Scientist: What surface does this minibinder cover on its target, diphosphoinositol-polyphosphate diphosphatase?

The target sequence is MVKEKPNSIRTYDKDGFRRRAACLCFRDQKEDELLLVTSSKDREKWVVPGGGMEPTEESHTTAEREALEEAGVRGTLGRYLGMFENKEKKHRTWLYVFIVTELLDDWEDKKSMGEWWTLAGRNALMCTGVIGSISPTQSIIN

The starting binder is MSLKTFIRKNPGPFAEFLERIAEAETPEDIAAAFEAAKEKHPDAYEFLAEELKSDDDYPVILAFAIVALGGRGDLLSKLEFRADGSIVLRDEQ

Predicted structure:
Amino acid sequence: MVKEKPNSIRTYDKDGFRRRAACLCFRDQKEDELLLVTSSKDREKWVVPGGGMEPTEESHTTAEREALEEAGVRGTLGRYLGMFENKEKKHRTWLYVFIVTELLDDWEDKKSMGEWWTLAGRNALMCTGVIGSISPTQSIIN
Amino acid sequence: MSLKTFIRKNPGPFAEFLERIAEAETPEDIAAAFEAAKEKHPDAYEFLAEELKSDDDYPVILAFAIVALGGRGDLLSKLEFRADGSIVLRDEQ
């Protein structure tokens, strides 16, 4: 039996907005290296991990689940960052900090690629990990 | 063109924008940073505006803004980014 993320198990607010969650996955507690991953729909597009809330799921649970499923990471859930609406696409996204503590070798969307991005404005955004892969747990560097 | 490629080719406008964001103390300061980007770097602003309309779960440019704010996502959540490019306080009234 294949357990797939069902497209028919979506949750919505009363006004028809789809309920979603995402997380800002940071390399460590400094929160200055953000993980972006390639989209399963467009492998040239870099996105924040996230997805739809399932029935009875709280948004923080969704954020953790999507980080594992889309980026192959586990970690410590951090603070709530806010709710953001996209009125044109009719979704709401609850956003959380997520501090990565473990990189997995095998995860649901393992064809996804991950890169660490920094905000060093003088040095431009730079990747600090290997191209095309998130480093193993022993490779996490502050 | 991807956001990654655009930023790599145009690091100056993004660095300046993020520095203004890093200094913001109110939601209005954040809105002003976007408006300043529009005036000073119209090509870069046009790209930012398209990223705000992305159908992704969360726009990457807003993720960078939160990082620049030291995690103050609460300031950003008080803003509505409209399809016409305007930025207003989110309607809680």

Colleague: It covers mostly β-strands, with exposed hydrophobic side chains bordered by charged residues and loops. Structures and outcomes here are computed, not measured, with each substitution judged by a structure predictor's score for the interface.

Scientist: What does S2→Y do, in the binder's opening loop?

Colleague: It leaves the score about level. Serine only grazes target E44, whereas tyrosine lies against E44 and K45 and hydrogen-bonds to D42. Binder D57 loses its hydrogen bonds to target G51 and T93, perhaps offsetting that gain. The start remains the running best.

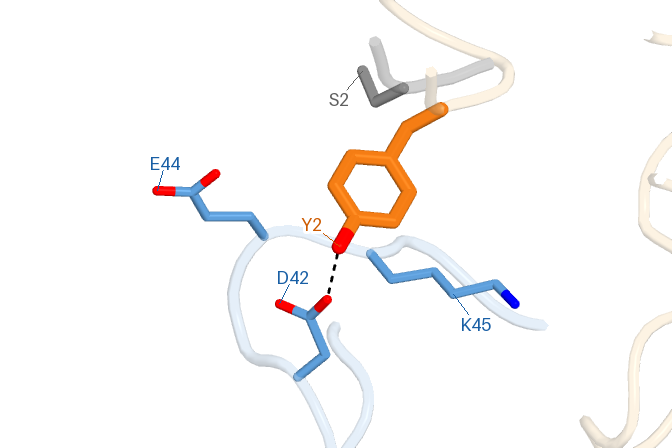
S2→Y near target D42, E44 and K45, with the old side chain gray, the new one orange and target residues blue. Each close-up shows one of several predicted models, with close polar atoms joined by dashes; only those that persist from model to model count as bonds in the text.

Scientist: And A68→S, in helix 5?

Colleague: That is far inferior by the score, and is dropped. Alanine lightly touches target L119. The serine variant has no reliable pose, so a penalty for placing a hydroxyl near nonpolar surface is only a guess.

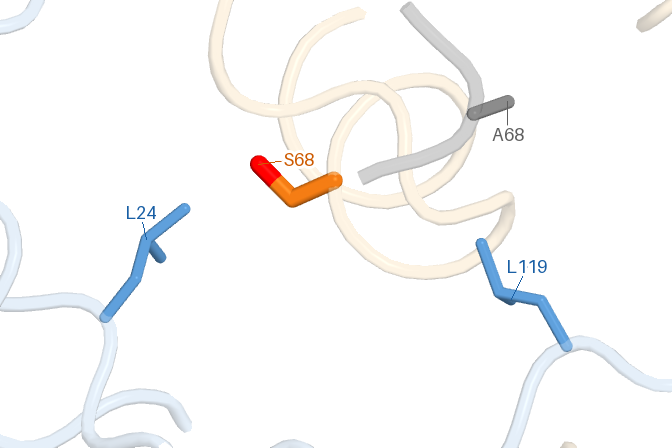
A68→S, overlaid on the earlier design's pose, with target L24 and L119.

Scientist: How about A83→S, in a loop?

Colleague: The score is essentially unchanged. Alanine rests against target E88, while serine hardly meets it. The running best keeps alanine.

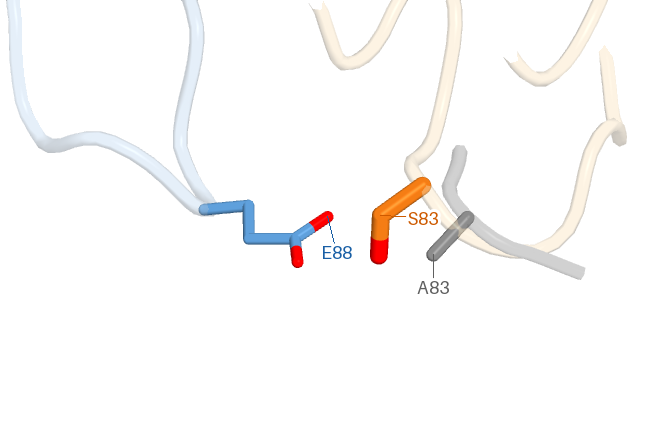
A83→S beside target E88.

Scientist: What comes of Y58→L, in the loop before helix 5?

Colleague: It is superior by the score and becomes the running best. Both side chains sit against target F84 and L95, so this hydrophobic patch may suit a smaller residue without a hydroxyl. Binder S2, V60 and I66 also gain contacts with target E44, W46 and F84, respectively, while binder S54 loses its hydrogen bond to target K45 and binder F64 leaves target W117.

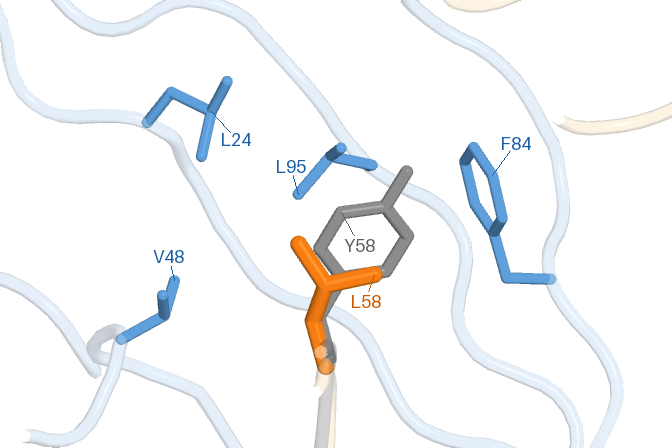
Y58→L among target L24, V48, F84 and L95.

Scientist: With L58 in place, what about P11→M in helix 2?

Colleague: By the score it is inferior, so proline stays. Proline has no lasting target contact, and methionine only brushes target N123 and A124. Among other losses, binder L18 leaves target L119. Proline's rigid backbone may help position this helix.

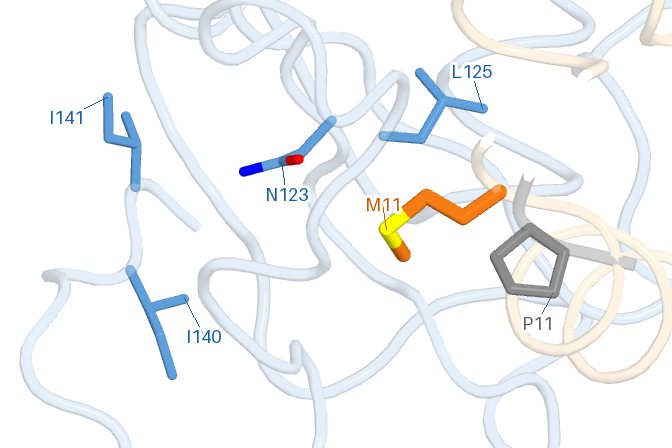
P11→M with target N123, L125, I140 and I141.

Scientist: How does V67→S fare, in helix 5?

Colleague: It is far inferior by the score and is discarded. Valine nestles against target F26 and L119, but serine only skims them and E31. The pose shifts, and binder S54 loses its backbone hydrogen bond with target N86. A small polar group probably covers this greasy patch poorly.

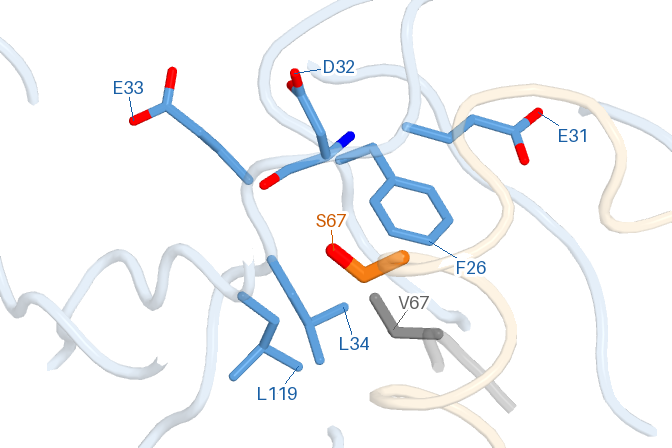
V67→S with target F26, E31, L34 and L119.

Scientist: What happens with R90→S, in the binder's tail?

Colleague: The two designs are comparable by the score, and arginine is retained. Its salt bridge to target E85 disappears and serine makes no steady contact, suggesting that this bridge contributes little here.

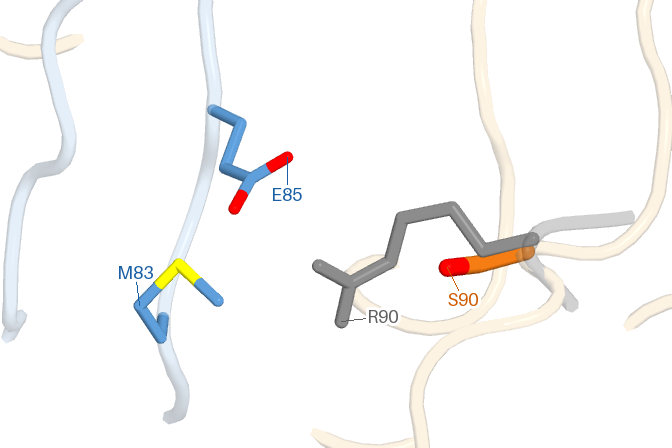
R90→S near target M83 and E85.

Scientist: And L18→N, in helix 2?

Colleague: This step gives an inferior design by the score. Leucine lies against target L119 and N123, whereas asparagine keeps only a faint touch on L119. A polar amide is probably a poor partner for that target leucine, and binder L18 stays.

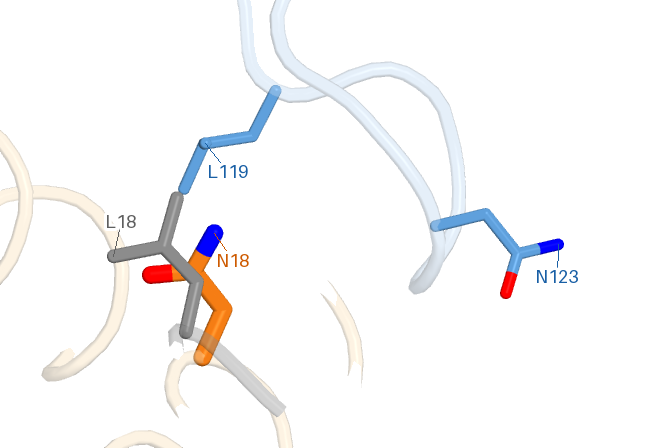
L18→N beside target L119 and N123.

Scientist: What does A63→R do in helix 5?

Colleague: The result is far inferior by the score and is set aside. Alanine sits just within reach of target L24, L34 and V48. No dependable pose emerges with arginine, but a long, charged side chain plausibly cannot fit in that hydrophobic space.

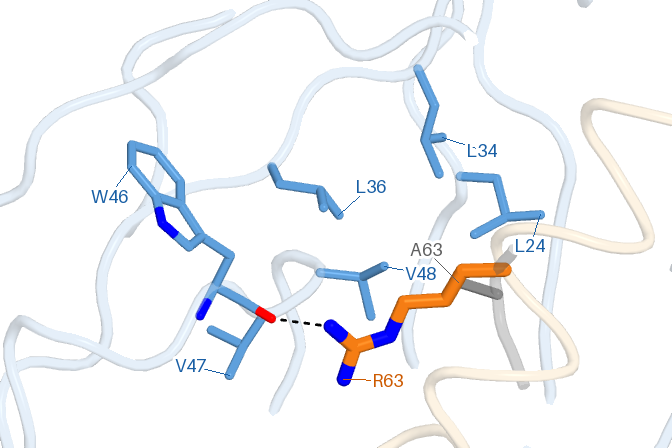
A63→R among target L24, L34, L36 and V48.

Scientist: What about D57→E, in the loop before helix 5?

Colleague: Glutamate is inferior by the score, so aspartate remains. Aspartate forms a salt bridge with target R20, touches G50 and makes backbone-mediated hydrogen bonds with G51 and T93. Glutamate instead pairs with target K45 and rests on V47. The charge is the same, but the extra methylene seems to spoil the fit to the original polar site.

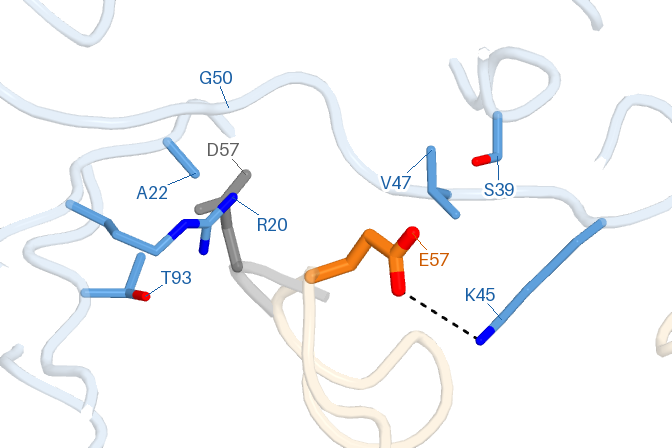
D57→E with target R20, K45, V47, G50 and T93.

Scientist: And D74→E, in helix 6?

Colleague: This one is superior by the score and joins L58 in the running best. Aspartate offers a hydrogen bond between its backbone and that of target L81. Glutamate lies against L81 and forms a salt bridge with target R79, presumably thanks to its longer reach. Binder L3 and F64 also gain contact with target W117, although contacts with target E44 and W46 are lost.

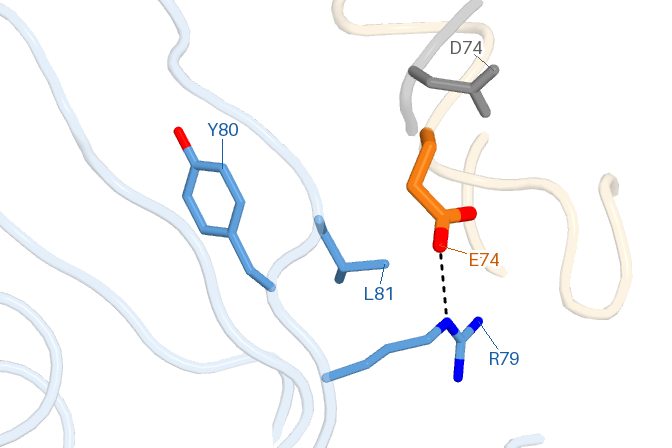
D74→E beside target R79, Y80 and L81.

Scientist: On that design, how does R90→A fare in the tail?

Colleague: It comes out inferior by the score and is not kept. Arginine now only grazes target M83 and E85, and alanine has no persistent contact. The contacts do not explain the drop: serine also lost contact here without a penalty, though in the design with binder D74.

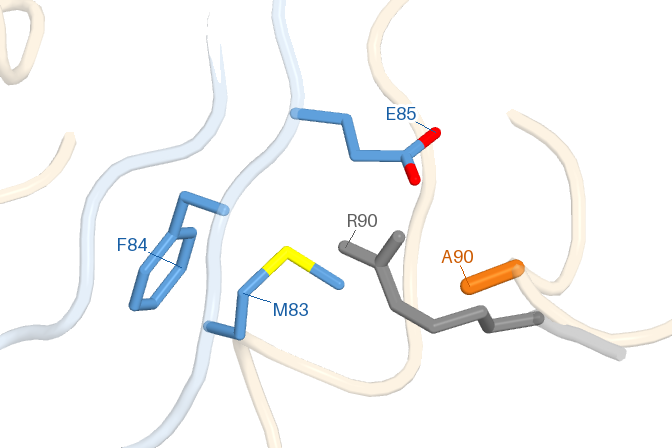
R90→A near target M83, F84 and E85.

Scientist: What follows from V60→A, in helix 5?

Colleague: The score rates it inferior, and valine stays. Valine covers target L36 and V47. Alanine instead meets target W46, with a hydrogen bond between their backbones, and the pose shifts. Binder D55 and D56 lose their salt bridges to target R20 and K45, and binder D57 approaches the like charge of target E70. Valine's bulk may keep the neighboring acidic loop aligned.

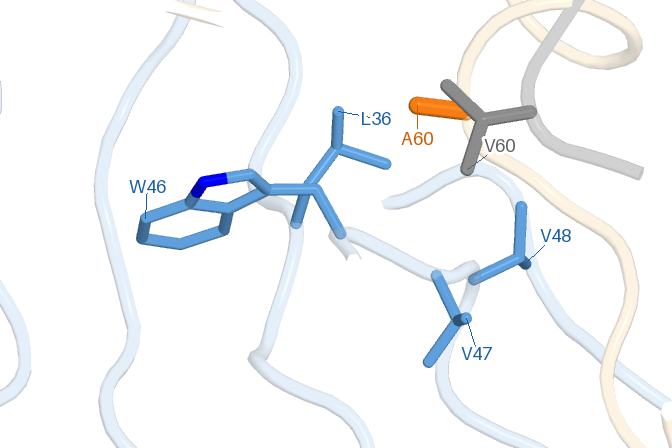
V60→A with target L36, W46, V47 and V48.

Scientist: How about S77→A, in helix 6?

Colleague: It is far inferior by the score, so serine is kept. Serine fits against target G82 and F84, while alanine retains only F84. Binder D55 loses its salt bridge and backbone hydrogen bond with target R20, and binder L3 leaves target W117. The hydroxyl may help seat the helix, though the local change hardly explains so large a drop.

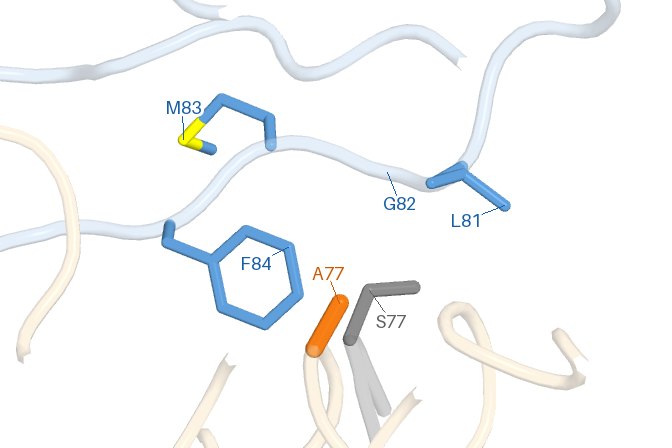
S77→A beside target L81, G82, M83 and F84.

Scientist: What does G71→L do, in the loop after helix 5?

Colleague: It roughly ties by the score, and glycine remains. Glycine's backbone hydrogen bond with target R79 gives way to leucine contacts with F26, E31 and R79. Binder E74 and S77 lose their contacts with target L81 and G82, respectively, so gains and losses may cancel.

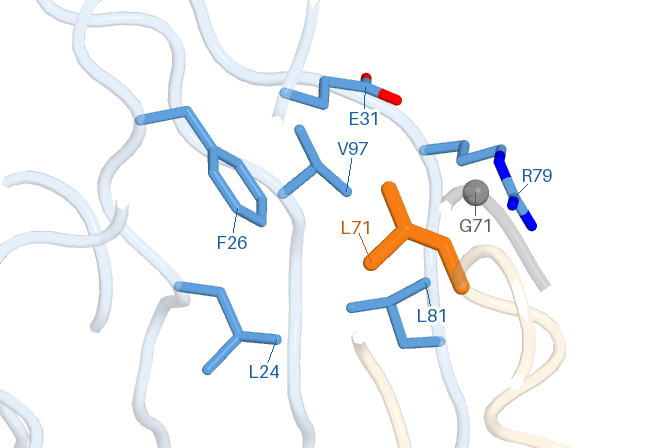
G71→L with target F26, E31, R79 and L81.

Scientist: And the loop substitution A83→S, on the present running best?

Colleague: Here it is far inferior by the score and is rejected. As before, contact with target E88 fades. This time binder D55 also loses its bonds to target R20, and binder L3 parts from target W117. The design now carries L58 and E74, so the effect seems to depend on the surrounding sequence.

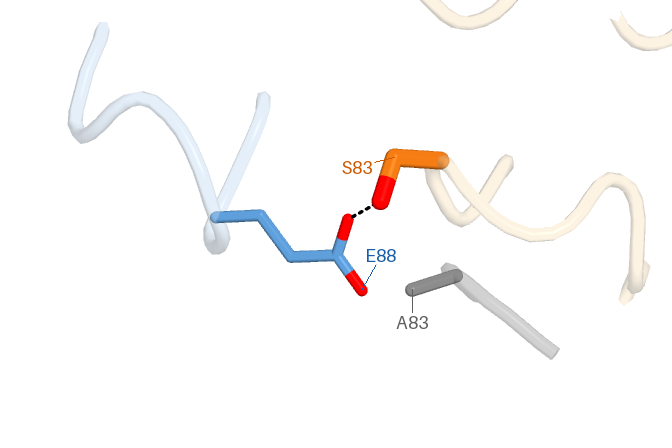
A83→S near target E88, with the old binder overlaid on the new pose.

Scientist: What about K53→T, in helix 4?

Colleague: Threonine is inferior by the score, and lysine stays. Both only brush target N86 and K89, so the local contacts explain little. The links from binder D55 to target R20 and from binder L3 to target W117 vanish again, suggesting an indirect effect.

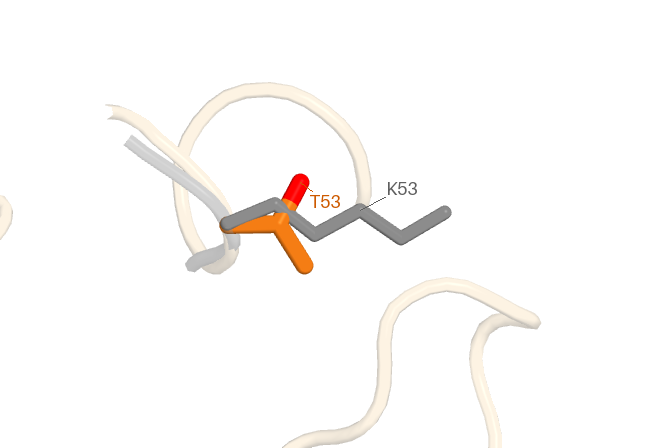
K53→T, with no target residue close enough to be drawn.

Scientist: Which design is best overall?

Colleague: The one carrying Y58→L and D74→E. It is far superior to the start by the score, and its interface is predicted with confidence.

Its sequence is MSLKTFIRKNPGPFAEFLERIAEAETPEDIAAAFEAAKEKHPDAYEFLAEELKSDDDLPVILAFAIVALGGRGELLSKLEFRADGSIVLRDEQ

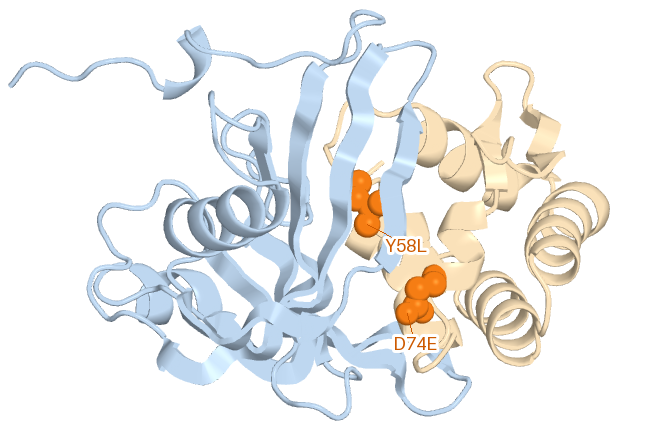
The whole final complex, with the target pale blue, the binder pale orange and the side chains from Y58→L and D74→E as orange spheres.

Scientist: So what does this target want from a binder?

Colleague: The predictions favor closely fitted nonpolar side chains across the strands: binder L58 on target F84 and L95, binder V60 on target L36 and V47, and binder V67 on target F26, L34 and L119. Binder F64, I66 and L76 extend that surface, though no substitution tests them.

Around it, they favor acids of suitable length: aspartate at binder position 57 for target R20, and glutamate at binder position 74 for target R79. Binder D55 also pairs with target R20, a link missing from several inferior variants. Elsewhere in the binder, they favor keeping P11, L18, K53, S77 and the alanines at 63, 68 and 83.

They disfavor polar replacements on the hydrophobic patches, shrinking binder V60, and putting a large charged residue at binder position 63. Extra contacts alone need not improve the score, and a substitution tolerated in one design can be costly in another.